Changing a nanobody's contacts with a DUF6906 family protein, one swap at a time

The target here is a DUF6906 family protein from Bacillaceae, and the sequence used may be only one domain of it. The binder is a nanobody, a single antibody domain that usually grips its target through three loops, CDR1, CDR2 and CDR3. All the structures, and all the verdicts on binding, came from a structure prediction model's confidence in the interface; nothing was tested at the bench, so whether any of these designs really binds is unknown.

Target sequence: MTARTIRLKHLNKNGRPVGYFGFFNNMKHLKEIFERHGIDQHTLVQPVLIEGVEISSDRIQDMFSQLNKIIVPKREESGPVKHGKVPTKKQKEAMQKAGLDPKNWLVVKNLTGELHLVNRETPSKKRVVPA
Starting nanobody: QVQLQESGGGLVQAGGSLRLSCAASGITSSMTLNAWYRQTPGKQRERIAIIGSGQPPAYVDSVKGRFTISRDDAKNTMYLQMNSLIPEDTAVYYCNLIRFDYYRDHDFWGRGTQVTVSS

Predicted complex (target, then binder):
Amino acid sequence: MTARTIRLKHLNKNGRPVGYFGFFNNMKHLKEIFERHGIDQHTLVQPVLIEGVEISSDRIQDMFSQLNKIIVPKREESGPVKHGKVPTKKQKEAMQKAGLDPKNWLVVKNLTGELHLVNRETPSKKRVVPA
Amino acid sequence: QVQLQESGGGLVQAGGSLRLSCAASGITSSMTLNAWYRQTPGKQRERIAIIGSGQPPAYVDSVKGRFTISRDDAKNTMYLQMNSLIPEDTAVYYCNLIRFDYYRDHDFWGRGTQVTVSS
């Protein structure tokens, strides 16, 4: 069987810990679960148990590194990409310095000292980075 | 105290069907994760099906499409519908319940029921 059990806690939107106990078939499925439940590096509460065995902090970091590379289609009503523009070379460098992948973001405002961004695939995600 | 009891095993001709049941007693809350395992002599137990809340069941490839796990939370009973049986399905079948508290899993097992598929 490829399915593996996973047990963890995560902070809900009110900042309170809630438990999750289920199973995942592969890393894409785990990404879908994490997206559905709002589980990420900020909300996760250790320990994390896989197949009943606690996994180390290093393995949790590796897990998120792999999950962050996986793109899961979201059923969002935001529709196609809005009126943002493809970033210029200088704007891409500002995004990279701020830890963002420039190919995932569009520029909606370029103000003095501030670059306002919208995510290409999830337009409700917005960021402001120094420019 | 949680106790699990399997039933519905027996002898069946190849191509036939069986329905296994696993009744849980001593449960005061809903079941968390349930699984069916099987074991042949000299081999490790194999988890062949698992069911939990909020997602479709999962199966090993060798039984996918032939076996169906389900549960009735009101009766605290889990089932395994086994169709299109083949001699390779001959094994002792165990039900498994994992209950979860804040710090650790509580893992419960039935005593097993023999399934024998004749050619």

Residues are numbered sequentially along each chain as shown, not by an antibody numbering scheme.

In the starting model, the nanobody sat against strands of the target, with all three loops taking part. Phe21 and Phe23 of the target formed much of the greasy surface. The binder's Leu33 (CDR1) lay against both, Ile50 and Ala58 (CDR2) touched Phe23, and Ile98 and Phe100 (CDR3) covered Phe21. Gln55 (CDR2) hydrogen-bonded through its side chain to the target's Tyr20 and to the backbone of Phe23. Further along CDR3, the backbones of Asp101, Tyr102 and Tyr103 hydrogen-bonded to the target's Arg7. At the edge, the binder's framework residue Arg47 paired with the target's Glu51 and also contacted Met1 and Ala3. Each step below was one swap, compared with the working design, meaning the best one so far.

Step 1 was Ala58Phe, in CDR2. It ranked worse than the starting design, so alanine stayed. The small Ala58 side chain had rested against the target's Phe23, and with phenylalanine there the model gave no placement it could trust. A likely reason is size: a large ring may not fit where a methyl group had been.

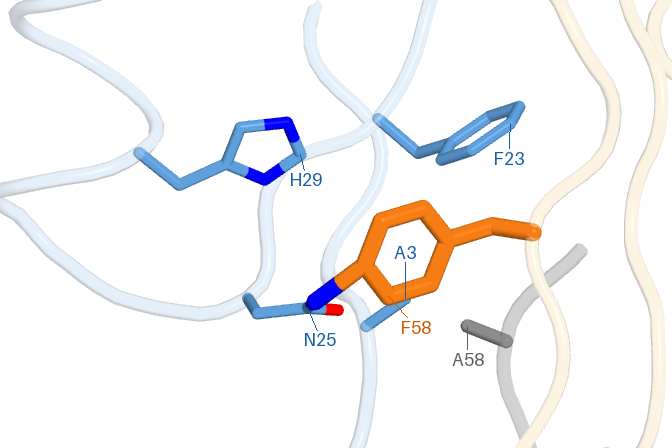
Ala58Phe, with the old side chain in gray, the new one in orange and the target's residues, including Phe23 and His29, in blue. Each close-up shows one of several predicted models, with close polar atoms joined by dashes; the discussion ignores those that don't recur across predictions.

Step 2 was Leu33Ile, in CDR1. This one also ranked worse and was dropped. Leu33 had touched the target's Thr5, Phe21, Gly22 and Phe23, a central spot, yet the isoleucine version had no reliable pose. Both side chains are greasy and similar in size, so the difference in shape may matter, though the contacts cannot show it.

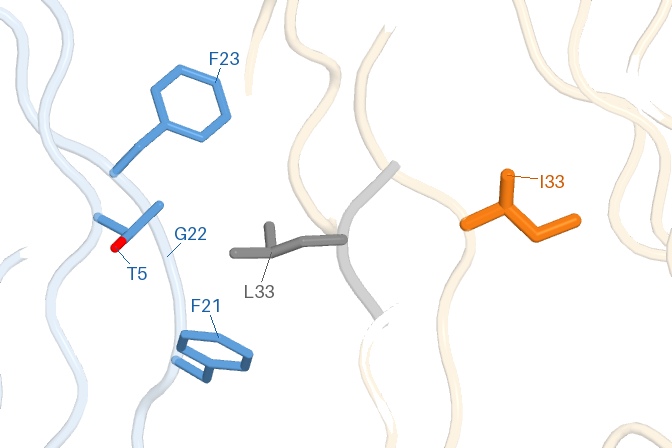
Leu33Ile laid onto the earlier design's pose, near the target's Thr5, Phe21, Gly22 and Phe23.

Step 3 was Gln55Glu, in CDR2. The modelled interface improved by a large margin, and glutamate was carried forward. Gln55 had been bonded to Tyr20 and the backbone of Phe23. Glu55 instead formed a salt bridge with the target's Arg36, hydrogen-bonded to His29, and lay against Phe23, His29 and Ile33. The whole pose shifted: the binder's Ser53 gained a hydrogen bond to the backbone of Phe21, while the backbones of Asp101 and Tyr103 let go of Arg7. The new negative charge facing a positive arginine probably accounts for much of the gain.

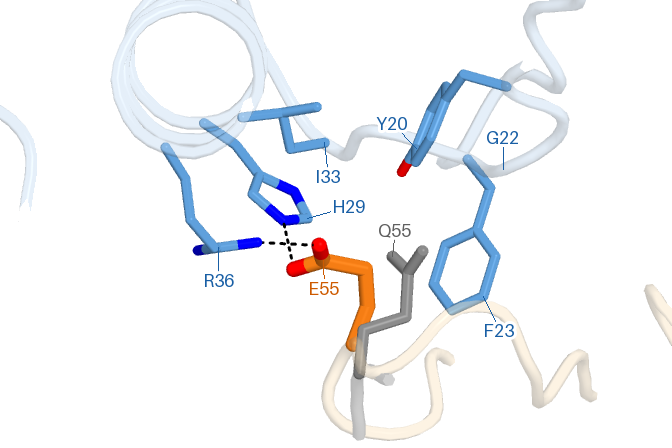
Gln55Glu, with the target's Phe23, His29, Ile33 and Arg36 among the residues drawn.

Step 4 was Phe100Trp, in CDR3. It ranked better, and tryptophan joined Glu55 in the working design. Phe100 had covered the target's Arg7, Gly19 and Phe21; Trp100 kept those and added Leu8, Lys9 and Tyr20. The pose moved again. The binder's Met31 and Tyr102 now reached Gly19, and the backbone of Tyr102 bonded to Lys9, while Thr32 lost Phe21, Leu33 lost Phe23 and Ser53 lost its hydrogen bond. The larger aromatic surface plausibly outweighed those losses.

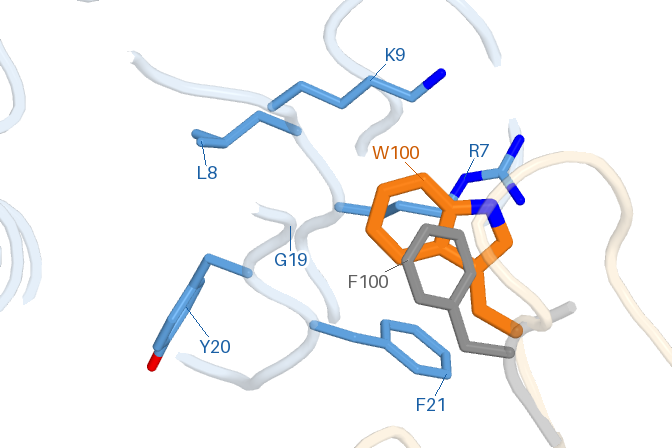
Phe100Trp, with the old binder laid onto the new pose, beside the target's Arg7, Leu8, Lys9, Gly19, Tyr20 and Phe21.

Step 5 was Ile50Lys, in CDR2. It was predicted to impair binding badly, and isoleucine stayed. Ile50 had been nestled against the target's Met1 and Phe23, both greasy. Lysine put a positive charge among them, which is probably why the model lost confidence in any pose.

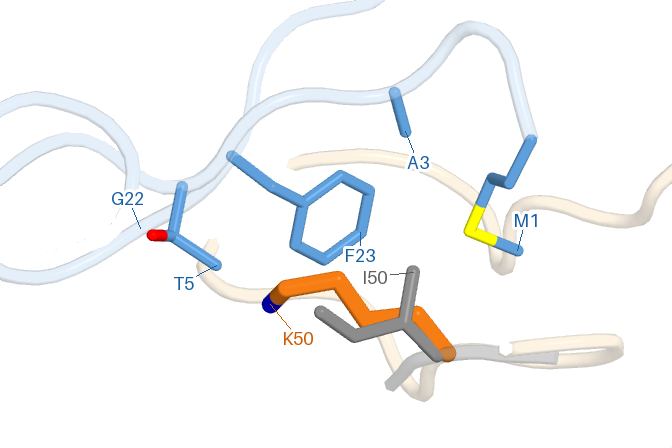
Ile50Lys laid onto the earlier design's pose, near the target's Met1 and Phe23.

Step 6 was Met31Phe, in CDR1. It ranked far worse, so methionine was kept. Met31 had leaned on the target's Gly19, but Phe31 held no lasting contact with the target at all. Its neighbors suffered too: Trp100 came away from Leu8 and Tyr20, and Tyr102 from Val18. The bulky, rigid ring may have disturbed the CDR3 contacts nearby.

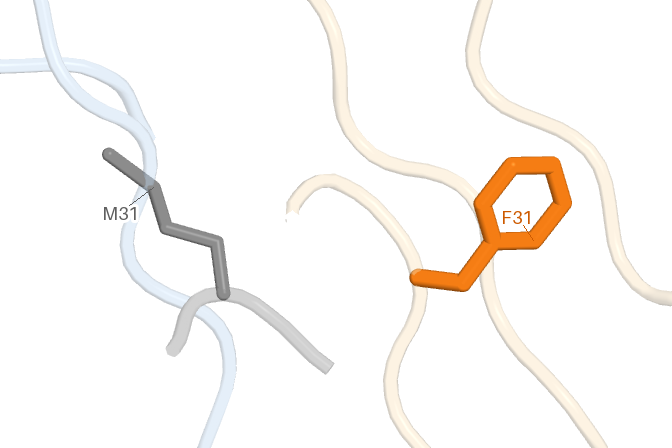
Met31Phe, with the old binder laid onto the new pose and no target residue close enough to be drawn.

Step 7 was Glu55Gln, which put the starting residue back at position 55, now alongside Trp100. The modelled interface deteriorated sharply, and glutamate stayed. Gln55 returned to its old partners, Tyr20 and the backbone of Phe23, and gave up His29, Ile33 and Arg36. Trp100 also lost Tyr20. Since the two side chains are nearly the same size, the missing charge is the likeliest cause.

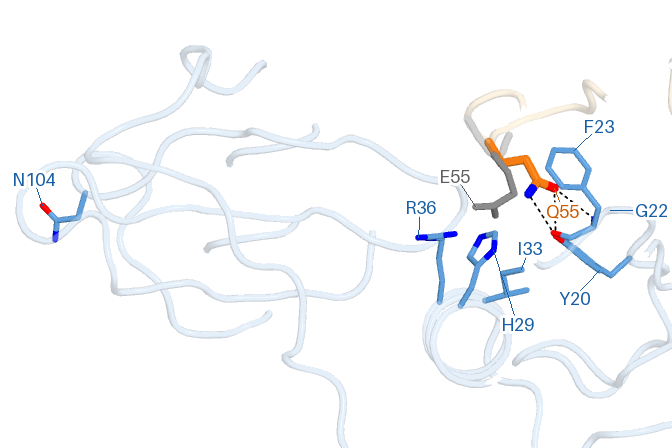
Glu55Gln, with the target's Tyr20, Phe23, His29 and Arg36 among the residues drawn.

Step 8 was Ala58Pro, in CDR2. It ranked far worse and was set aside. As with phenylalanine at this position, the contact with the target's Phe23 could no longer be modelled with confidence. Proline is bulkier than alanine and stiffens the backbone, and either could be to blame.

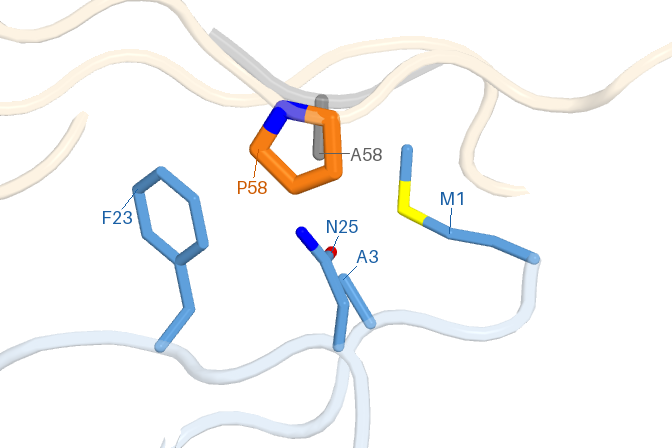
Ala58Pro laid onto the earlier design's pose, near the target's Met1, Ala3, Phe23 and Asn25.

Step 9 was Leu33Arg, in CDR1. Predicted binding was strongly impaired, and leucine remained. In the working design Leu33 touched Thr5, Phe21 and Gly22 of the target. Arginine is longer and charged, a poor match for a spot beside Phe21, and the model found no dependable pose for it.

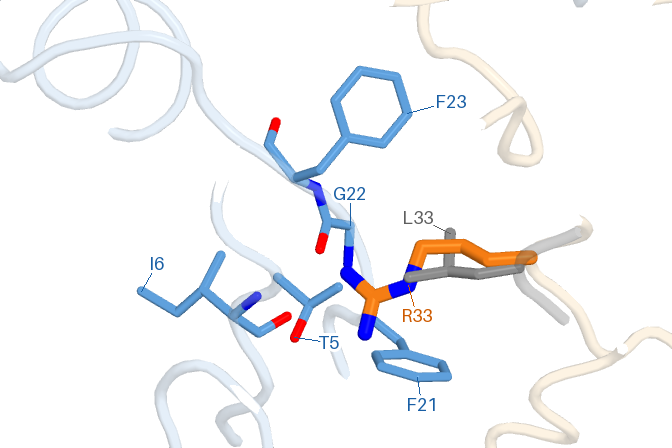
Leu33Arg laid onto the earlier design's pose, near the target's Thr5, Phe21 and Gly22.

Step 10 was Glu55Asp, in CDR2. Despite keeping the negative charge, it ranked far worse, and glutamate held its place. Asp55 still paired with Arg36 and still bonded to His29, but its contacts with Phe23 and Ile33 were gone. Aspartate is one carbon shorter, so it probably could not satisfy the arginine and cover the greasy neighbors at once.

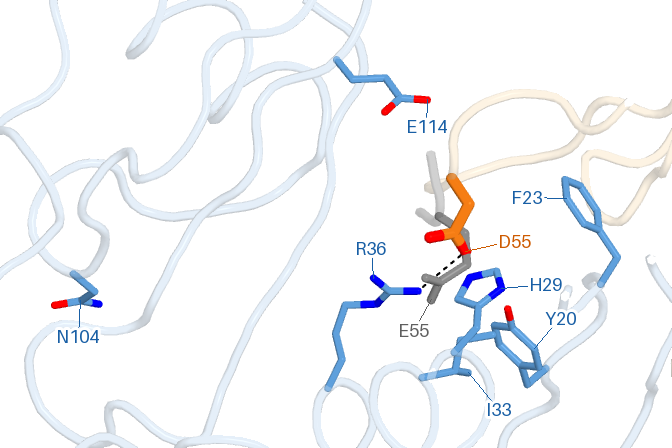
Glu55Asp, with the target's Phe23, His29, Ile33 and Arg36 among the residues drawn.

Step 11 was Ile50Met, in CDR2. This swap from one greasy side chain to another also ranked far worse, and isoleucine stayed. Met50 kept Met1 and Phe23 and even added Thr5. The pose shifted, however, and Trp100 lost Tyr20 while the backbone of Tyr102 lost its bond to Lys9. Methionine's longer, more flexible chain may have forced the binder to resettle.

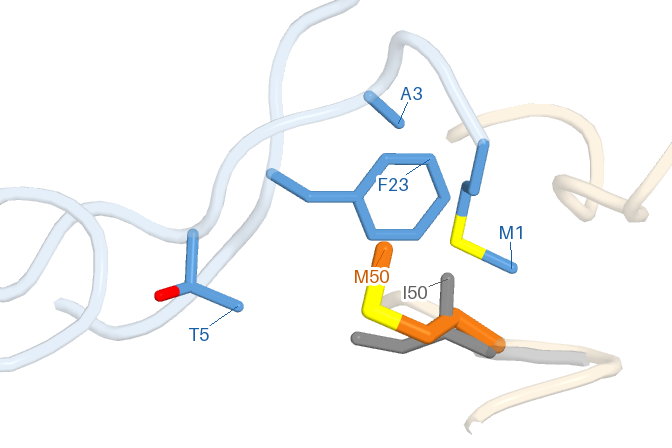
Ile50Met, with the old binder laid onto the new pose, near the target's Met1, Thr5 and Phe23.

Step 12 was Met31Arg, in CDR1. It ranked worse, and methionine was kept. On contacts alone this looks odd: Arg31 still lay against Gly19 and gained a side-chain hydrogen bond to that residue's backbone. Nothing in the listed contacts explains the drop.

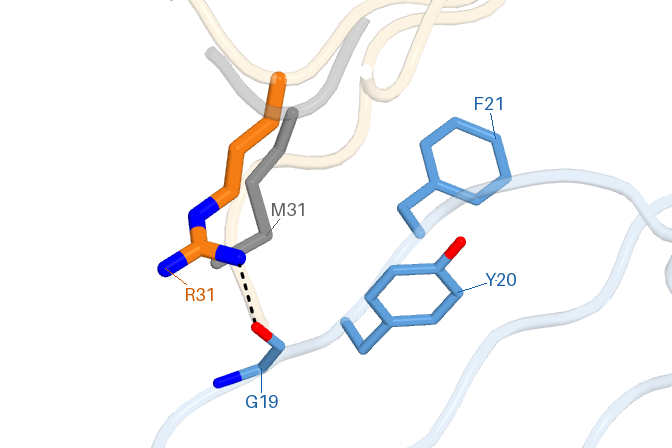
Met31Arg, near the target's Gly19, Tyr20 and Phe21.

Step 13 was Glu55Leu, in CDR2. The interface was predicted to be far weaker, so glutamate remained. Leucine is greasy and could in principle suit Phe23 and Ile33, but it can neither pair with Arg36 nor hydrogen-bond to His29 through its side chain. The model had no trustworthy pose for it, which fits the loss of charge seen with glutamine.

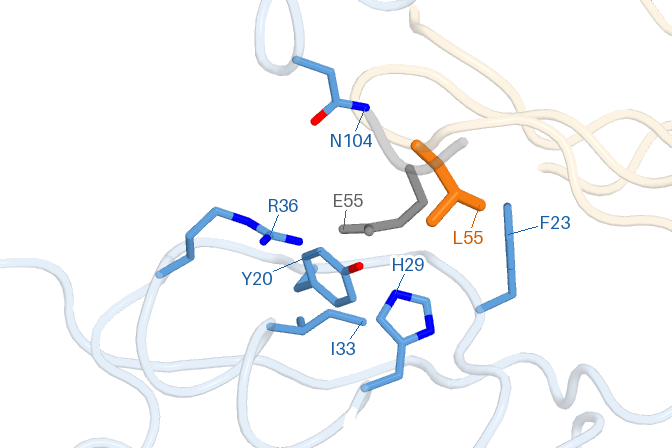
Glu55Leu laid onto the earlier design's pose, with the target's Phe23, His29, Ile33 and Arg36 among the residues drawn.

Step 14 was Tyr103Pro, in CDR3. It ranked worse, and tyrosine stayed. Position 103 had no firm contact with the target before or after the swap, so the effect must have been indirect. The pose shifted, and neighboring Tyr102 lost its backbone bond to Lys9 and its contacts with Val18 and Gly19. Proline restricts the backbone, which may have pulled the loop out of shape.

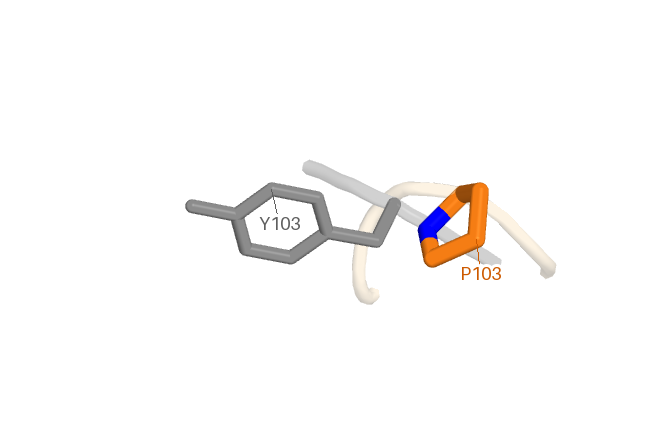
Tyr103Pro, with no target residue close enough to be drawn.

Step 15 was Pro57Ser, in CDR2. It ranked far worse and was not kept. Pro57 had only grazed Phe23, whereas Ser57 touched Pro130 near the target's end. Glu55 drifted toward Tyr20 and lost its packing against His29, Trp100 lost Tyr20, and the backbone of Tyr102 lost Lys9. Serine allows a more flexible loop than proline, which may have loosened the hold on Glu55.

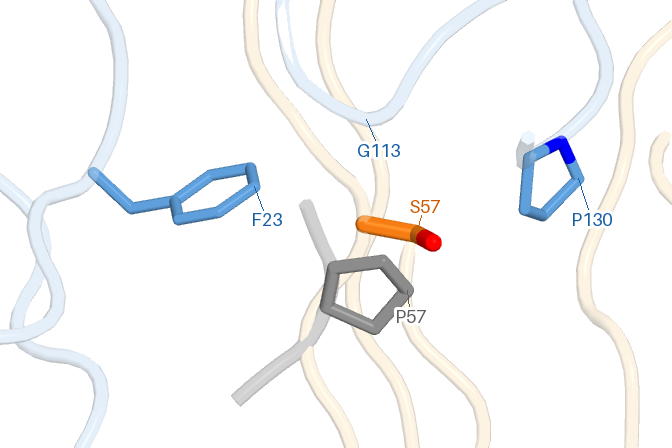
Pro57Ser, near the target's Phe23, Gly113 and Pro130.

Step 16 was Ile98Phe, in CDR3. The modelled interface deteriorated greatly, and isoleucine stayed. Both side chains lay against the target's Phe21. Around them, Leu33 swapped Thr5 for Phe23, Ser53 regained its bond to the backbone of Phe21, and Tyr102 picked up Pro17, but Met31 lost Gly19 and Trp100 lost Leu8. The larger ring may have pushed its neighbors aside, though such a mixed tally does not explain so large a fall.

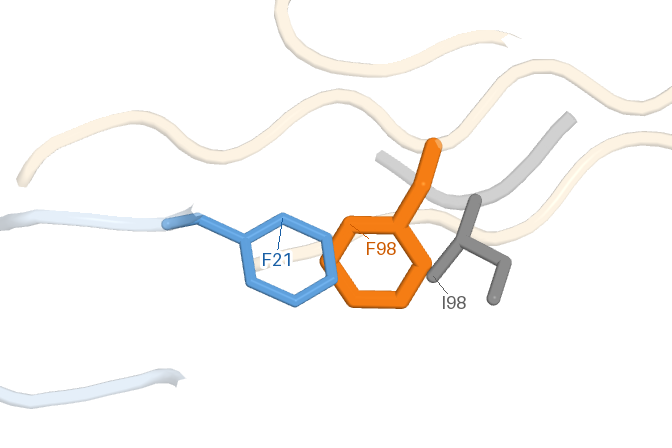
Ile98Phe, beside the target's Phe21.

Step 17 was Ile51Val, in CDR2. It ranked about level with the working design, which was left unchanged. Either residue only brushed the target's Phe23, and the two differ by a single carbon, so little change was to be expected.

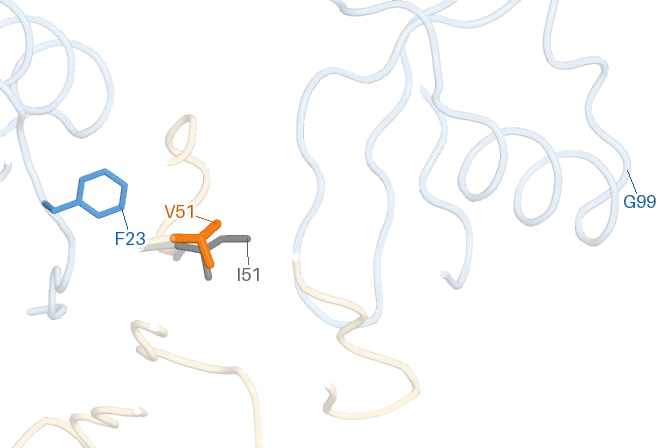
Ile51Val, near the target's Phe23 and Gly99.

Step 18 was Tyr102Phe, in CDR3. Predicted binding was essentially unchanged, and tyrosine was retained. The pose shifted somewhat, but Phe102 kept the backbone bond to Lys9 and the contacts with Lys9, Val18 and Gly19, adding Pro17. The hydroxyl group, the only difference between the two, seems to matter little here.

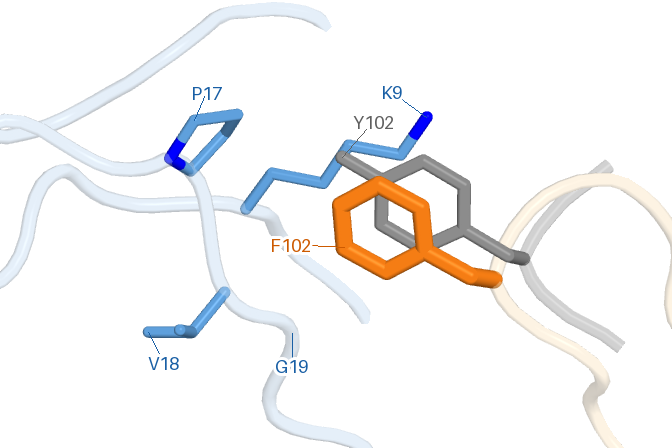
Tyr102Phe, near the target's Lys9, Pro17, Val18 and Gly19.

The best design overall was therefore the one reached at step 4, carrying Gln55Glu and Phe100Trp. It ranked far better than the starting nanobody, with a confidently predicted interface.

Best design: QVQLQESGGGLVQAGGSLRLSCAASGITSSMTLNAWYRQTPGKQRERIAIIGSGEPPAYVDSVKGRFTISRDDAKNTMYLQMNSLIPEDTAVYYCNLIRWDYYRDHDFWGRGTQVTVSS

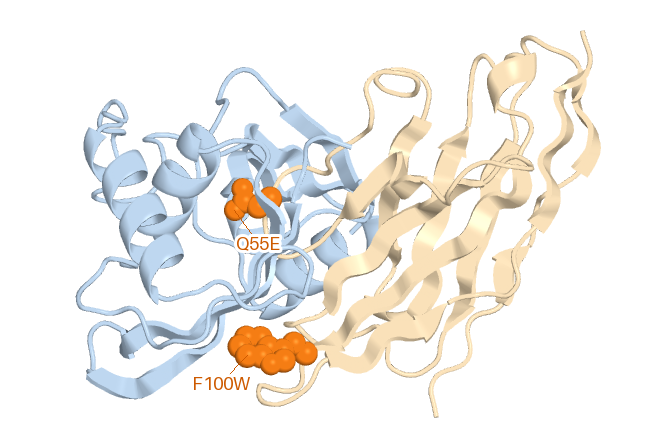
The whole final complex, with the target in pale blue, the binder in pale orange, and the side chains that differ from the start, at positions 55 and 100, as orange spheres.

As for what this target wants from a binder, the predictions favor a negative charge at position 55, on a side chain with glutamate's reach. It faces Arg36 and His29 while also covering Phe23 and Ile33. Glutamine and leucine lacked the charge, aspartate lacked the length, and all three ranked far worse. At position 100 they favor a broad aromatic: tryptophan beat phenylalanine over the strand surface from Arg7 to Lys9 and Gly19 to Phe21, though the pose moved as well and no other residue was tried there.

Around those two, the greasy core was unforgiving. Leucine at 33 and isoleucine at 50 and 98 outranked every replacement tried, so a charge there, or even a similar greasy residue, looks risky. Position 58, against Phe23, favored small alanine over phenylalanine or proline. Methionine at 31 did better than phenylalanine or arginine, for reasons the contacts only partly show. Loop shape seems to count too: proline was preferred at 57 but not at 103, perhaps because each loop must hold its neighbors in place. Positions 51 and 102 look more tolerant, at least of valine and phenylalanine. Two other charge pairs in the final model, the binder's Arg47 with the target's Glu51 and the binder's Asp105 with the target's Arg7, were never varied; they are sensible to keep, but their worth is untested even by prediction.